# A minibinder for an RNA polymerase sigma-70 region 4 domain-containing protein

Target sequence: MKELFSRYRRNRRELDLIADQIERLNERLEDVPEVAGKVTKSSKDFPYIEEHMTVRMKEPKEATLIKDKLRKKEKRQKQLSQEITKVENFIDGLSEGIEKQIMEMVYLEGMNQTDTAELLGYTQARVSQIIRNTLKDL

Starting binder: DSPAAREARLMRILRKRERIYRRQERRFARAARREARRRGNPGATPREIGAAIAANPADYSERDRYYLSEFQRAARRLRRVRRLVALRLS

Structure prediction before any mutation:
């Protein structure tokens, strides 16, 4: 559990990057051109003349590569979201007070402890002690 | 530590949060304009798209909801910092 808090800011940053990457991959997938494939079938005038027909299909190699990348990134996105939600739920469940406010500012908002202390009129050492105490039983 | 030095530090923190808010606003605006075009309503503003997402989230992609959520988070964080700076300088 404590590891999730130490990773929260990294996980949020990675989630942000993954959201952009997924957007770009979906745009590429929409841009994959459809290609015409030709198939041969028997002529209705046996034994003469084969007919060709045109069918439309996505270019299989590029689309498959993009879809595989999307699957991997969407799986990672889900894992990150689950870890992030655990941290958010723990902090949301804290009683109203200075401990909750510090945890919100430092972890959810990504503010460093020095700036947090400055905004609250505390020392960084006090902010650090409050965080340690809040997390001690995890 | 002088009152002027304290004010300068607080204003630096506030300006950083304002930059983050504006960045998230721009990211959402781009996503909203793309969504408006996809829906055949290119005249819709980002504010209107945001209201539509909030009213009917299931009608929009996870991507659109994510960008709106991040913009809303940045807005809430900026409001908190503005309030705290005001209290410290009062």

All structures and outcomes here are computed rather than measured, with each mutation's effect drawn from a comparison of predicted interfaces.

## Around target Glu109 and Leu119

Would Ile13→Glu, in the binder's first helix, outcompete the starting design for the target?

Prediction: No, it would plausibly lose by a wide margin. Ile13 rests against target Asp115, Glu118 and Leu119, whereas glutamate touches target Met111 and brings its negative charge close to Asp115. Lost packing, compounded by repulsion, is the likely cause. The starting design remains the current lead.

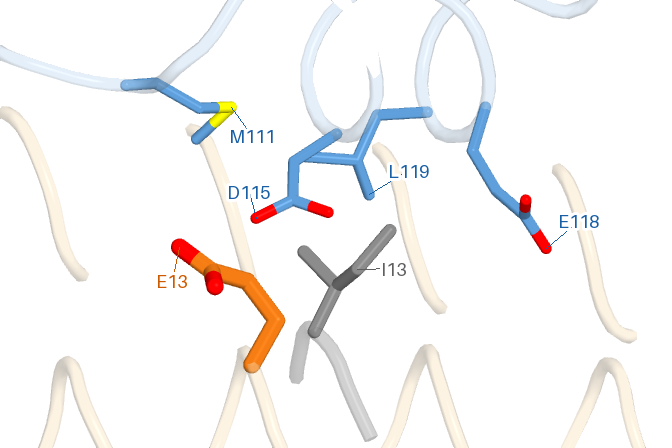
Ile13→Glu, with the old side chain in gray, the new one in orange, and target Met111, Asp115, Glu118 and Leu119 in blue. Here and below, any dashes link polar atoms that lie close in one sampled model; the description keeps to bonds found in a majority of the models.

Would one expect Leu84→Gln, in the binder's third helix, to bind less well than the current lead?

Prediction: Yes, weaker binding is expected. Leucine lies against target Met105, Leu119 and Leu120, and the polar glutamine keeps only Leu119. Binder Tyr67 meanwhile gains contact with target Ala19. The narrower hydrophobic contact is the obvious change, though it need not be the cause.

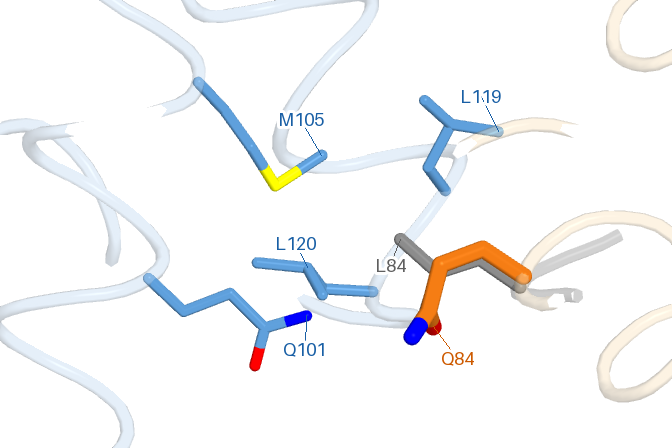
Leu84→Gln beside target Met105, Leu119 and Leu120.

What is the call on Arg17→Glu in the first helix: keep, cut or indifferent?

Prediction: Indifferent; modelled binding is flat. Arginine's hydrogen bond to the backbone of target Glu109 disappears, and the glutamate sits near target Asp115, a like charge. Binder Arg77 moves its own backbone bond from target Leu108 to Glu109, which may compensate.

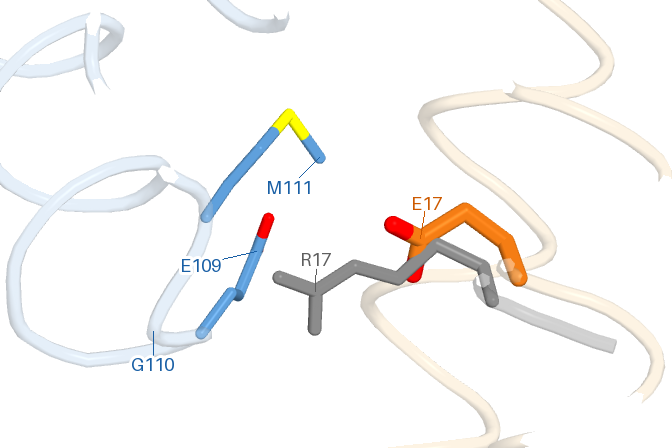
Arg17→Glu with target Glu109, Gly110 and Met111.

Would a candidate with Arg77→Lys, in the third helix, outcompete the current lead?

Prediction: Plausibly not; they look evenly matched. Arginine touches target Leu108 and Glu109 and hydrogen-bonds to the Leu108 backbone. Lysine touches Glu109 and bonds to that backbone instead, apparently a fair exchange.

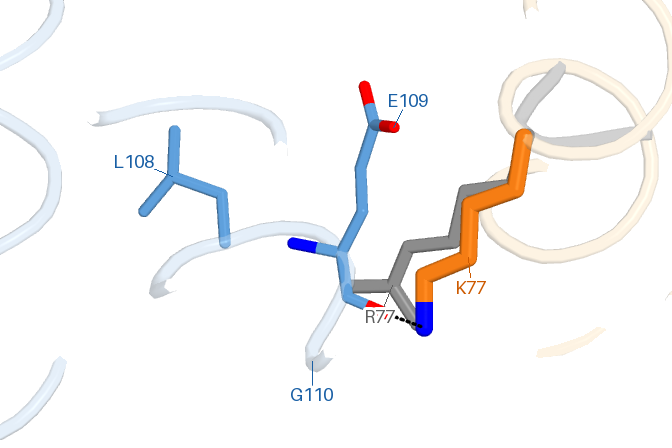
Arg77→Lys near target Leu108, Glu109 and Gly110.

Should one anticipate weaker binding from Leu84→Ile?

Prediction: Yes, this candidate is predicted to bind less well than the current lead. Isoleucine, which branches closer to the backbone, retains target Leu119 but loses Met105 and Leu120. Hydrophobicity alone evidently does not reproduce leucine's fit.

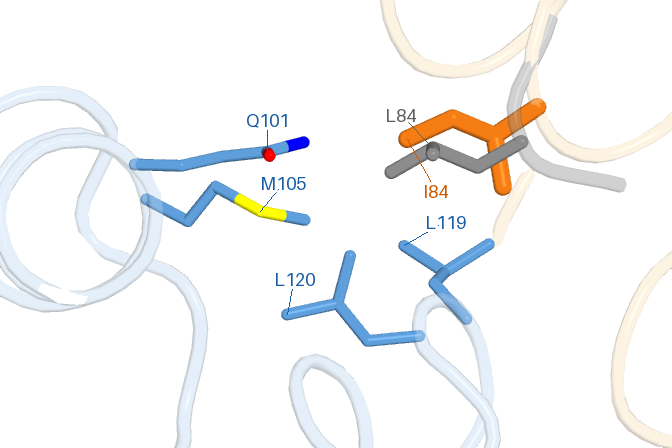
Leu84→Ile with target Met105, Leu119 and Leu120.

Keep, cut or indifferent: how does Ile13→Lys fare?

Prediction: Cut; computed binding worsens. Lysine gives up isoleucine's contacts with target Asp115, Glu118 and Leu119 to lie against Glu109 and Met111, bonding to the Glu109 backbone. The binder shifts, and its Arg9 and Leu10 lose their hold on the target's Glu118–Leu119 stretch. Since both charges do poorly at position 13, nonpolar packing seems to matter there.

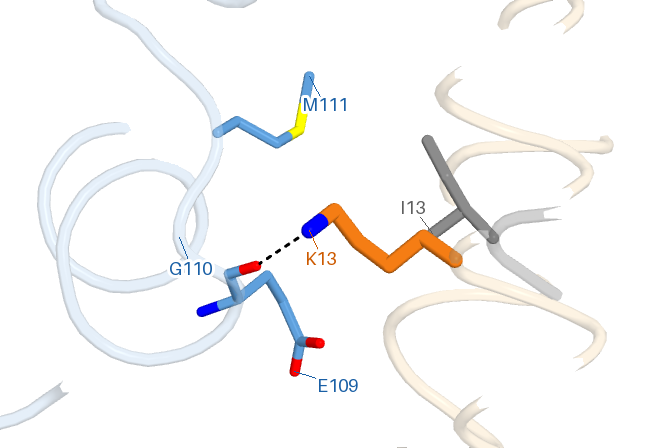
Ile13→Lys near target Glu109, Gly110 and Met111, with the old binder overlaid on the new pose.

## The target helix from Arg12 to Glu23

Would Arg27→Asn, in the binder's first helix, beat the current lead, which is still the starting design?

Prediction: Plausibly not; the two look level. Arginine forms salt bridges with target Asp16 and Asp20, while the shorter, neutral asparagine makes no lasting contact. Those bridges may contribute little, as is common when water competes for the charges.

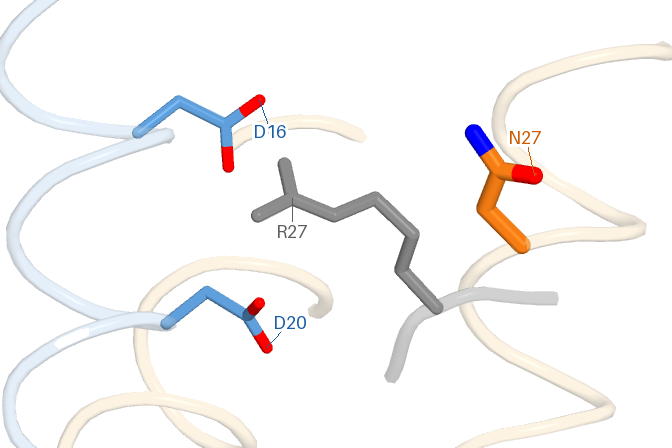
Arg27→Asn opposite target Asp16 and Asp20.

Would one expect Arg73→Tyr, in the third helix, to weaken binding?

Prediction: No, comparable binding is expected. Arginine pairs with target Glu88 but also lies near the positive target Arg12. Tyrosine only grazes target Tyr8, Arg9 and Leu108. Removing an attraction and a repulsion together may leave the balance unchanged.

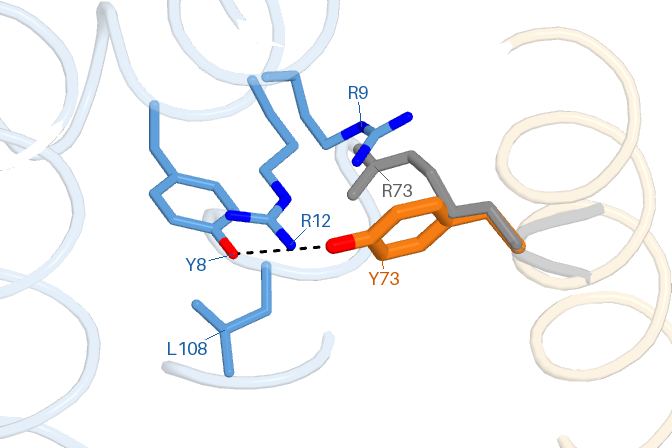
Arg73→Tyr among target Tyr8, Arg9, Arg12 and Leu108, with the old binder overlaid on the new pose.

What is the verdict on Arg63→Thr in the third helix: keep, cut or indifferent?

Prediction: Keep; predicted binding improves. Arginine leans on target Glu23 without forming a salt bridge. Threonine settles against target Ala19 and hydrogen-bonds to target Gln77, suggesting that a compact side chain with both a methyl and a hydroxyl suits this spot. Binder Arg17, Arg34 and Arg38 also gain contacts with target Met111, Glu27 and Glu30, respectively. This candidate becomes the current lead.

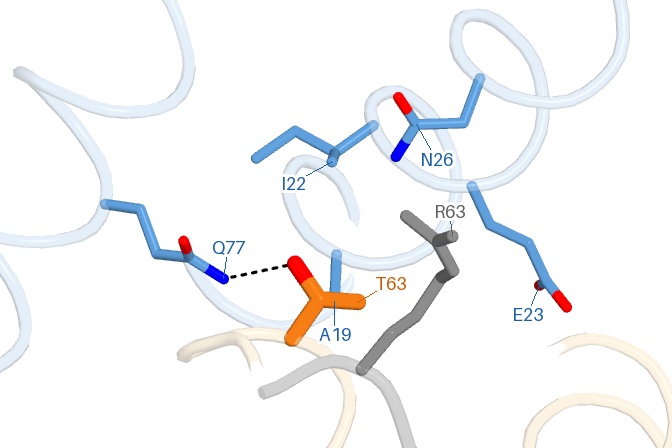
Arg63→Thr with target Ala19, Glu23 and Gln77.

## Along the binder's first and third helices

Would adding Leu10→His, in the first helix, outcompete the current lead?

Prediction: Plausibly not; neither appears to have the edge. Histidine preserves leucine's packing against target Glu118 and Leu119 and adds hydrogen bonds to the side chain and backbone of Glu118. These may only repay the cost of taking polar groups out of water.

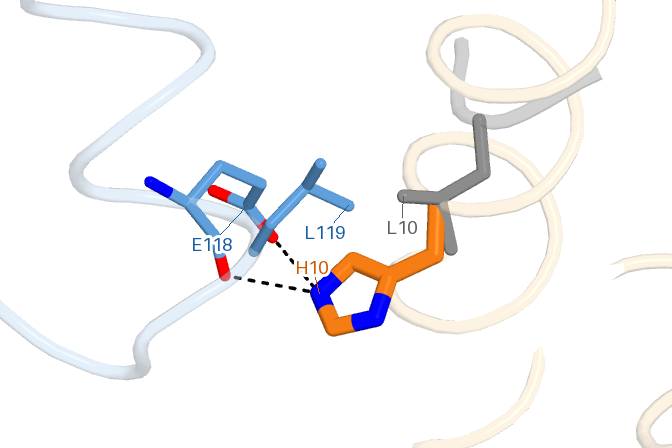
Leu10→His beside target Glu118 and Leu119.

Is Arg34→Tyr, farther along that helix, likely to bind less well than the current lead?

Prediction: No, similar binding is anticipated. Arginine touches target Glu27 and forms a salt bridge with Glu30. Tyrosine lies against both and hydrogen-bonds to Glu30, so one polar interaction seems to stand in for another.

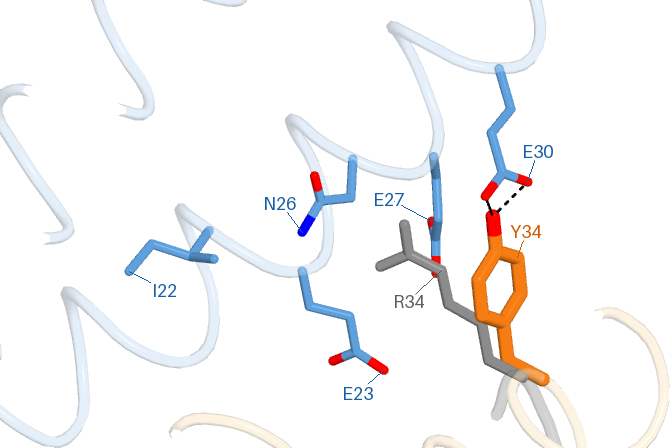
Arg34→Tyr facing target Glu23, Glu27 and Glu30.

Keep, cut or indifferent: where does Leu84→Asp fall?

Prediction: Indifferent; computed binding is about the same. Like glutamine and isoleucine, aspartate keeps target Leu119 and loses Met105 and Leu120. The contacts do not explain why it escapes their penalty, although this comparison uses a different lead, one carrying Thr63. Leu84 stays.

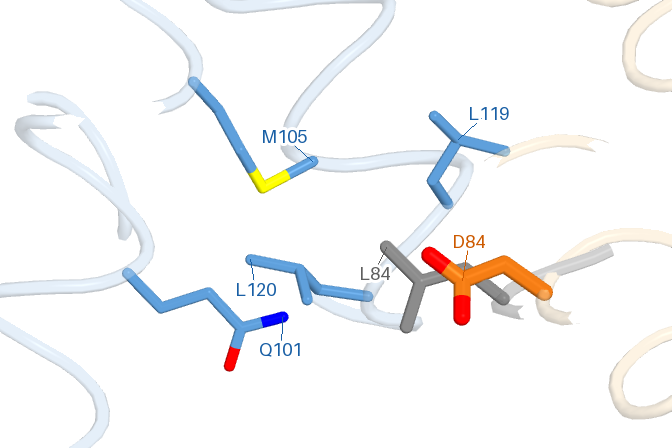
Leu84→Asp near target Met105, Leu119 and Leu120.

Would Arg80→Leu, in the third helix, win out over the current lead?

Prediction: Plausibly not; they look closely matched. Arginine forms salt bridges with target Glu104 and Glu109 and rests on Met105, whereas leucine merely brushes target Gln101. The contacts offer no clear reason why losing so much costs so little.

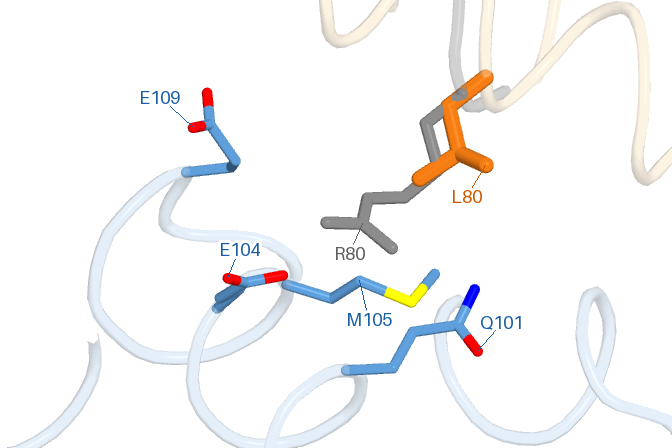
Arg80→Leu with target Gln101, Glu104, Met105 and Glu109.

Would one anticipate a loss of binding from Glu7→Arg, early in the first helix?

Prediction: No, binding is predicted to be comparable. Neither side chain engages the target consistently, which probably explains why reversing the charge matters little.

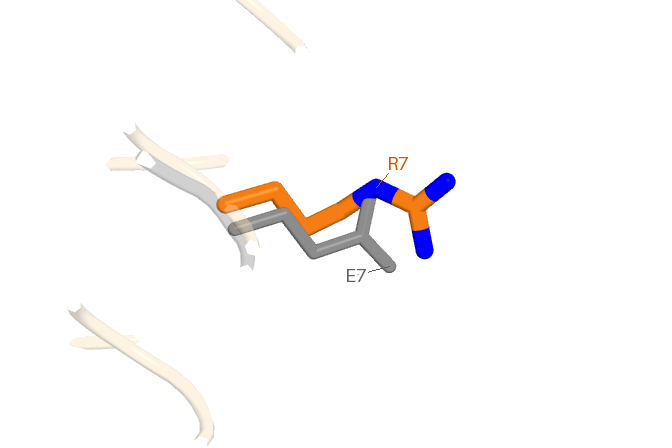
Glu7→Arg, with no target residue close enough to be drawn.

What is the call on Glu62→Gln in the third helix: keep, cut or indifferent?

Prediction: Indifferent; modelled binding holds steady. Both side chains touch target Gln77 and hydrogen-bond to target Ser81, interactions that apparently need no negative charge.

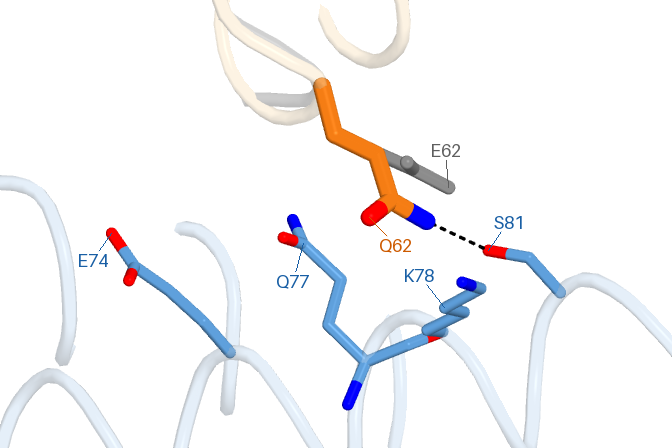
Glu62→Gln beside target Glu74, Gln77, Lys78 and Ser81.

Would a candidate with Arg77→Val outcompete the current lead?

Prediction: Yes, plausibly it would. Valine keeps arginine's contact with target Glu109 but gives up the hydrogen bond to the target Leu108 backbone. Binder Arg17 trades its contact with target Met111 for a bond to the backbone of target Gly110. Since lysine made little difference at position 77 in the starting design, a smaller, uncharged side chain may let the binder settle better against this loop. The mutation is carried forward.

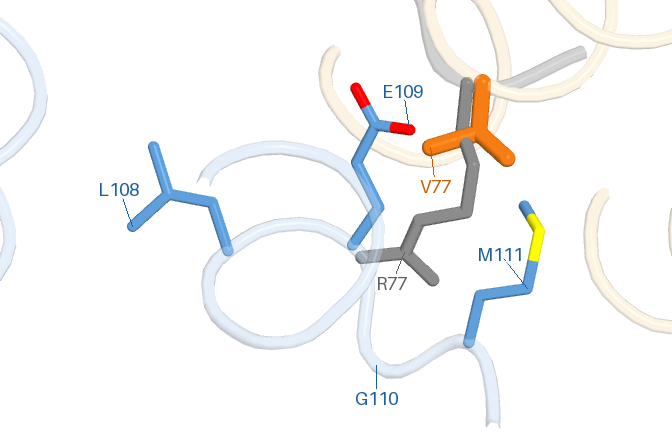
Arg77→Val with target Leu108, Glu109, Gly110 and Met111.

## The interface as a whole

The best design combines Arg63→Thr and Arg77→Val and is predicted to bind far better than the start.

Final binder: DSPAAREARLMRILRKRERIYRRQERRFARAARREARRRGNPGATPREIGAAIAANPADYSETDRYYLSEFQRAARVLRRVRRLVALRLS

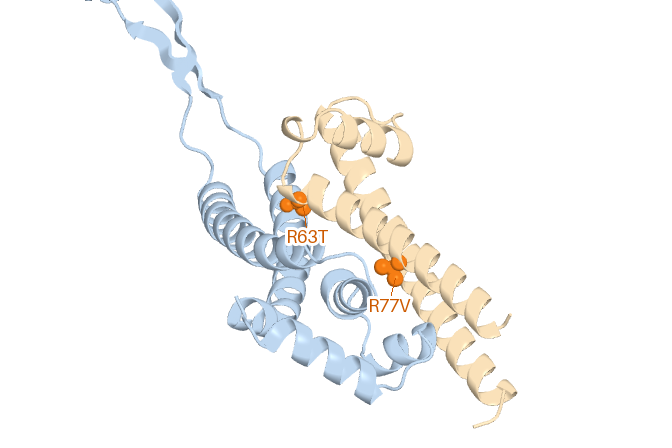
The final complex, with the target in pale blue, the binder in pale orange, and the side chains from Arg63→Thr and Arg77→Val as orange spheres.

The predictions favor nonpolar packing around target Leu119, most clearly from binder Ile13. They also favor compact side chains in place of two arginines: threonine at binder position 63, between target Ala19 and Gln77, and valine at position 77, against target Glu109. Leucine is a sound choice at position 84, where it reaches target Met105, Leu119 and Leu120, though aspartate matches it once Thr63 is present.

Although the target surface is rich in acidic residues, the salt bridges from binder positions 27, 34, 73 and 80 each appear individually dispensable. Binder Tyr66 and Tyr67 hydrogen-bond to target Asp16 and Asp20, but their importance is untested. The changes to avoid, according to the predictions, are glutamine or isoleucine at position 84 and a charge at position 13, above all a negative one.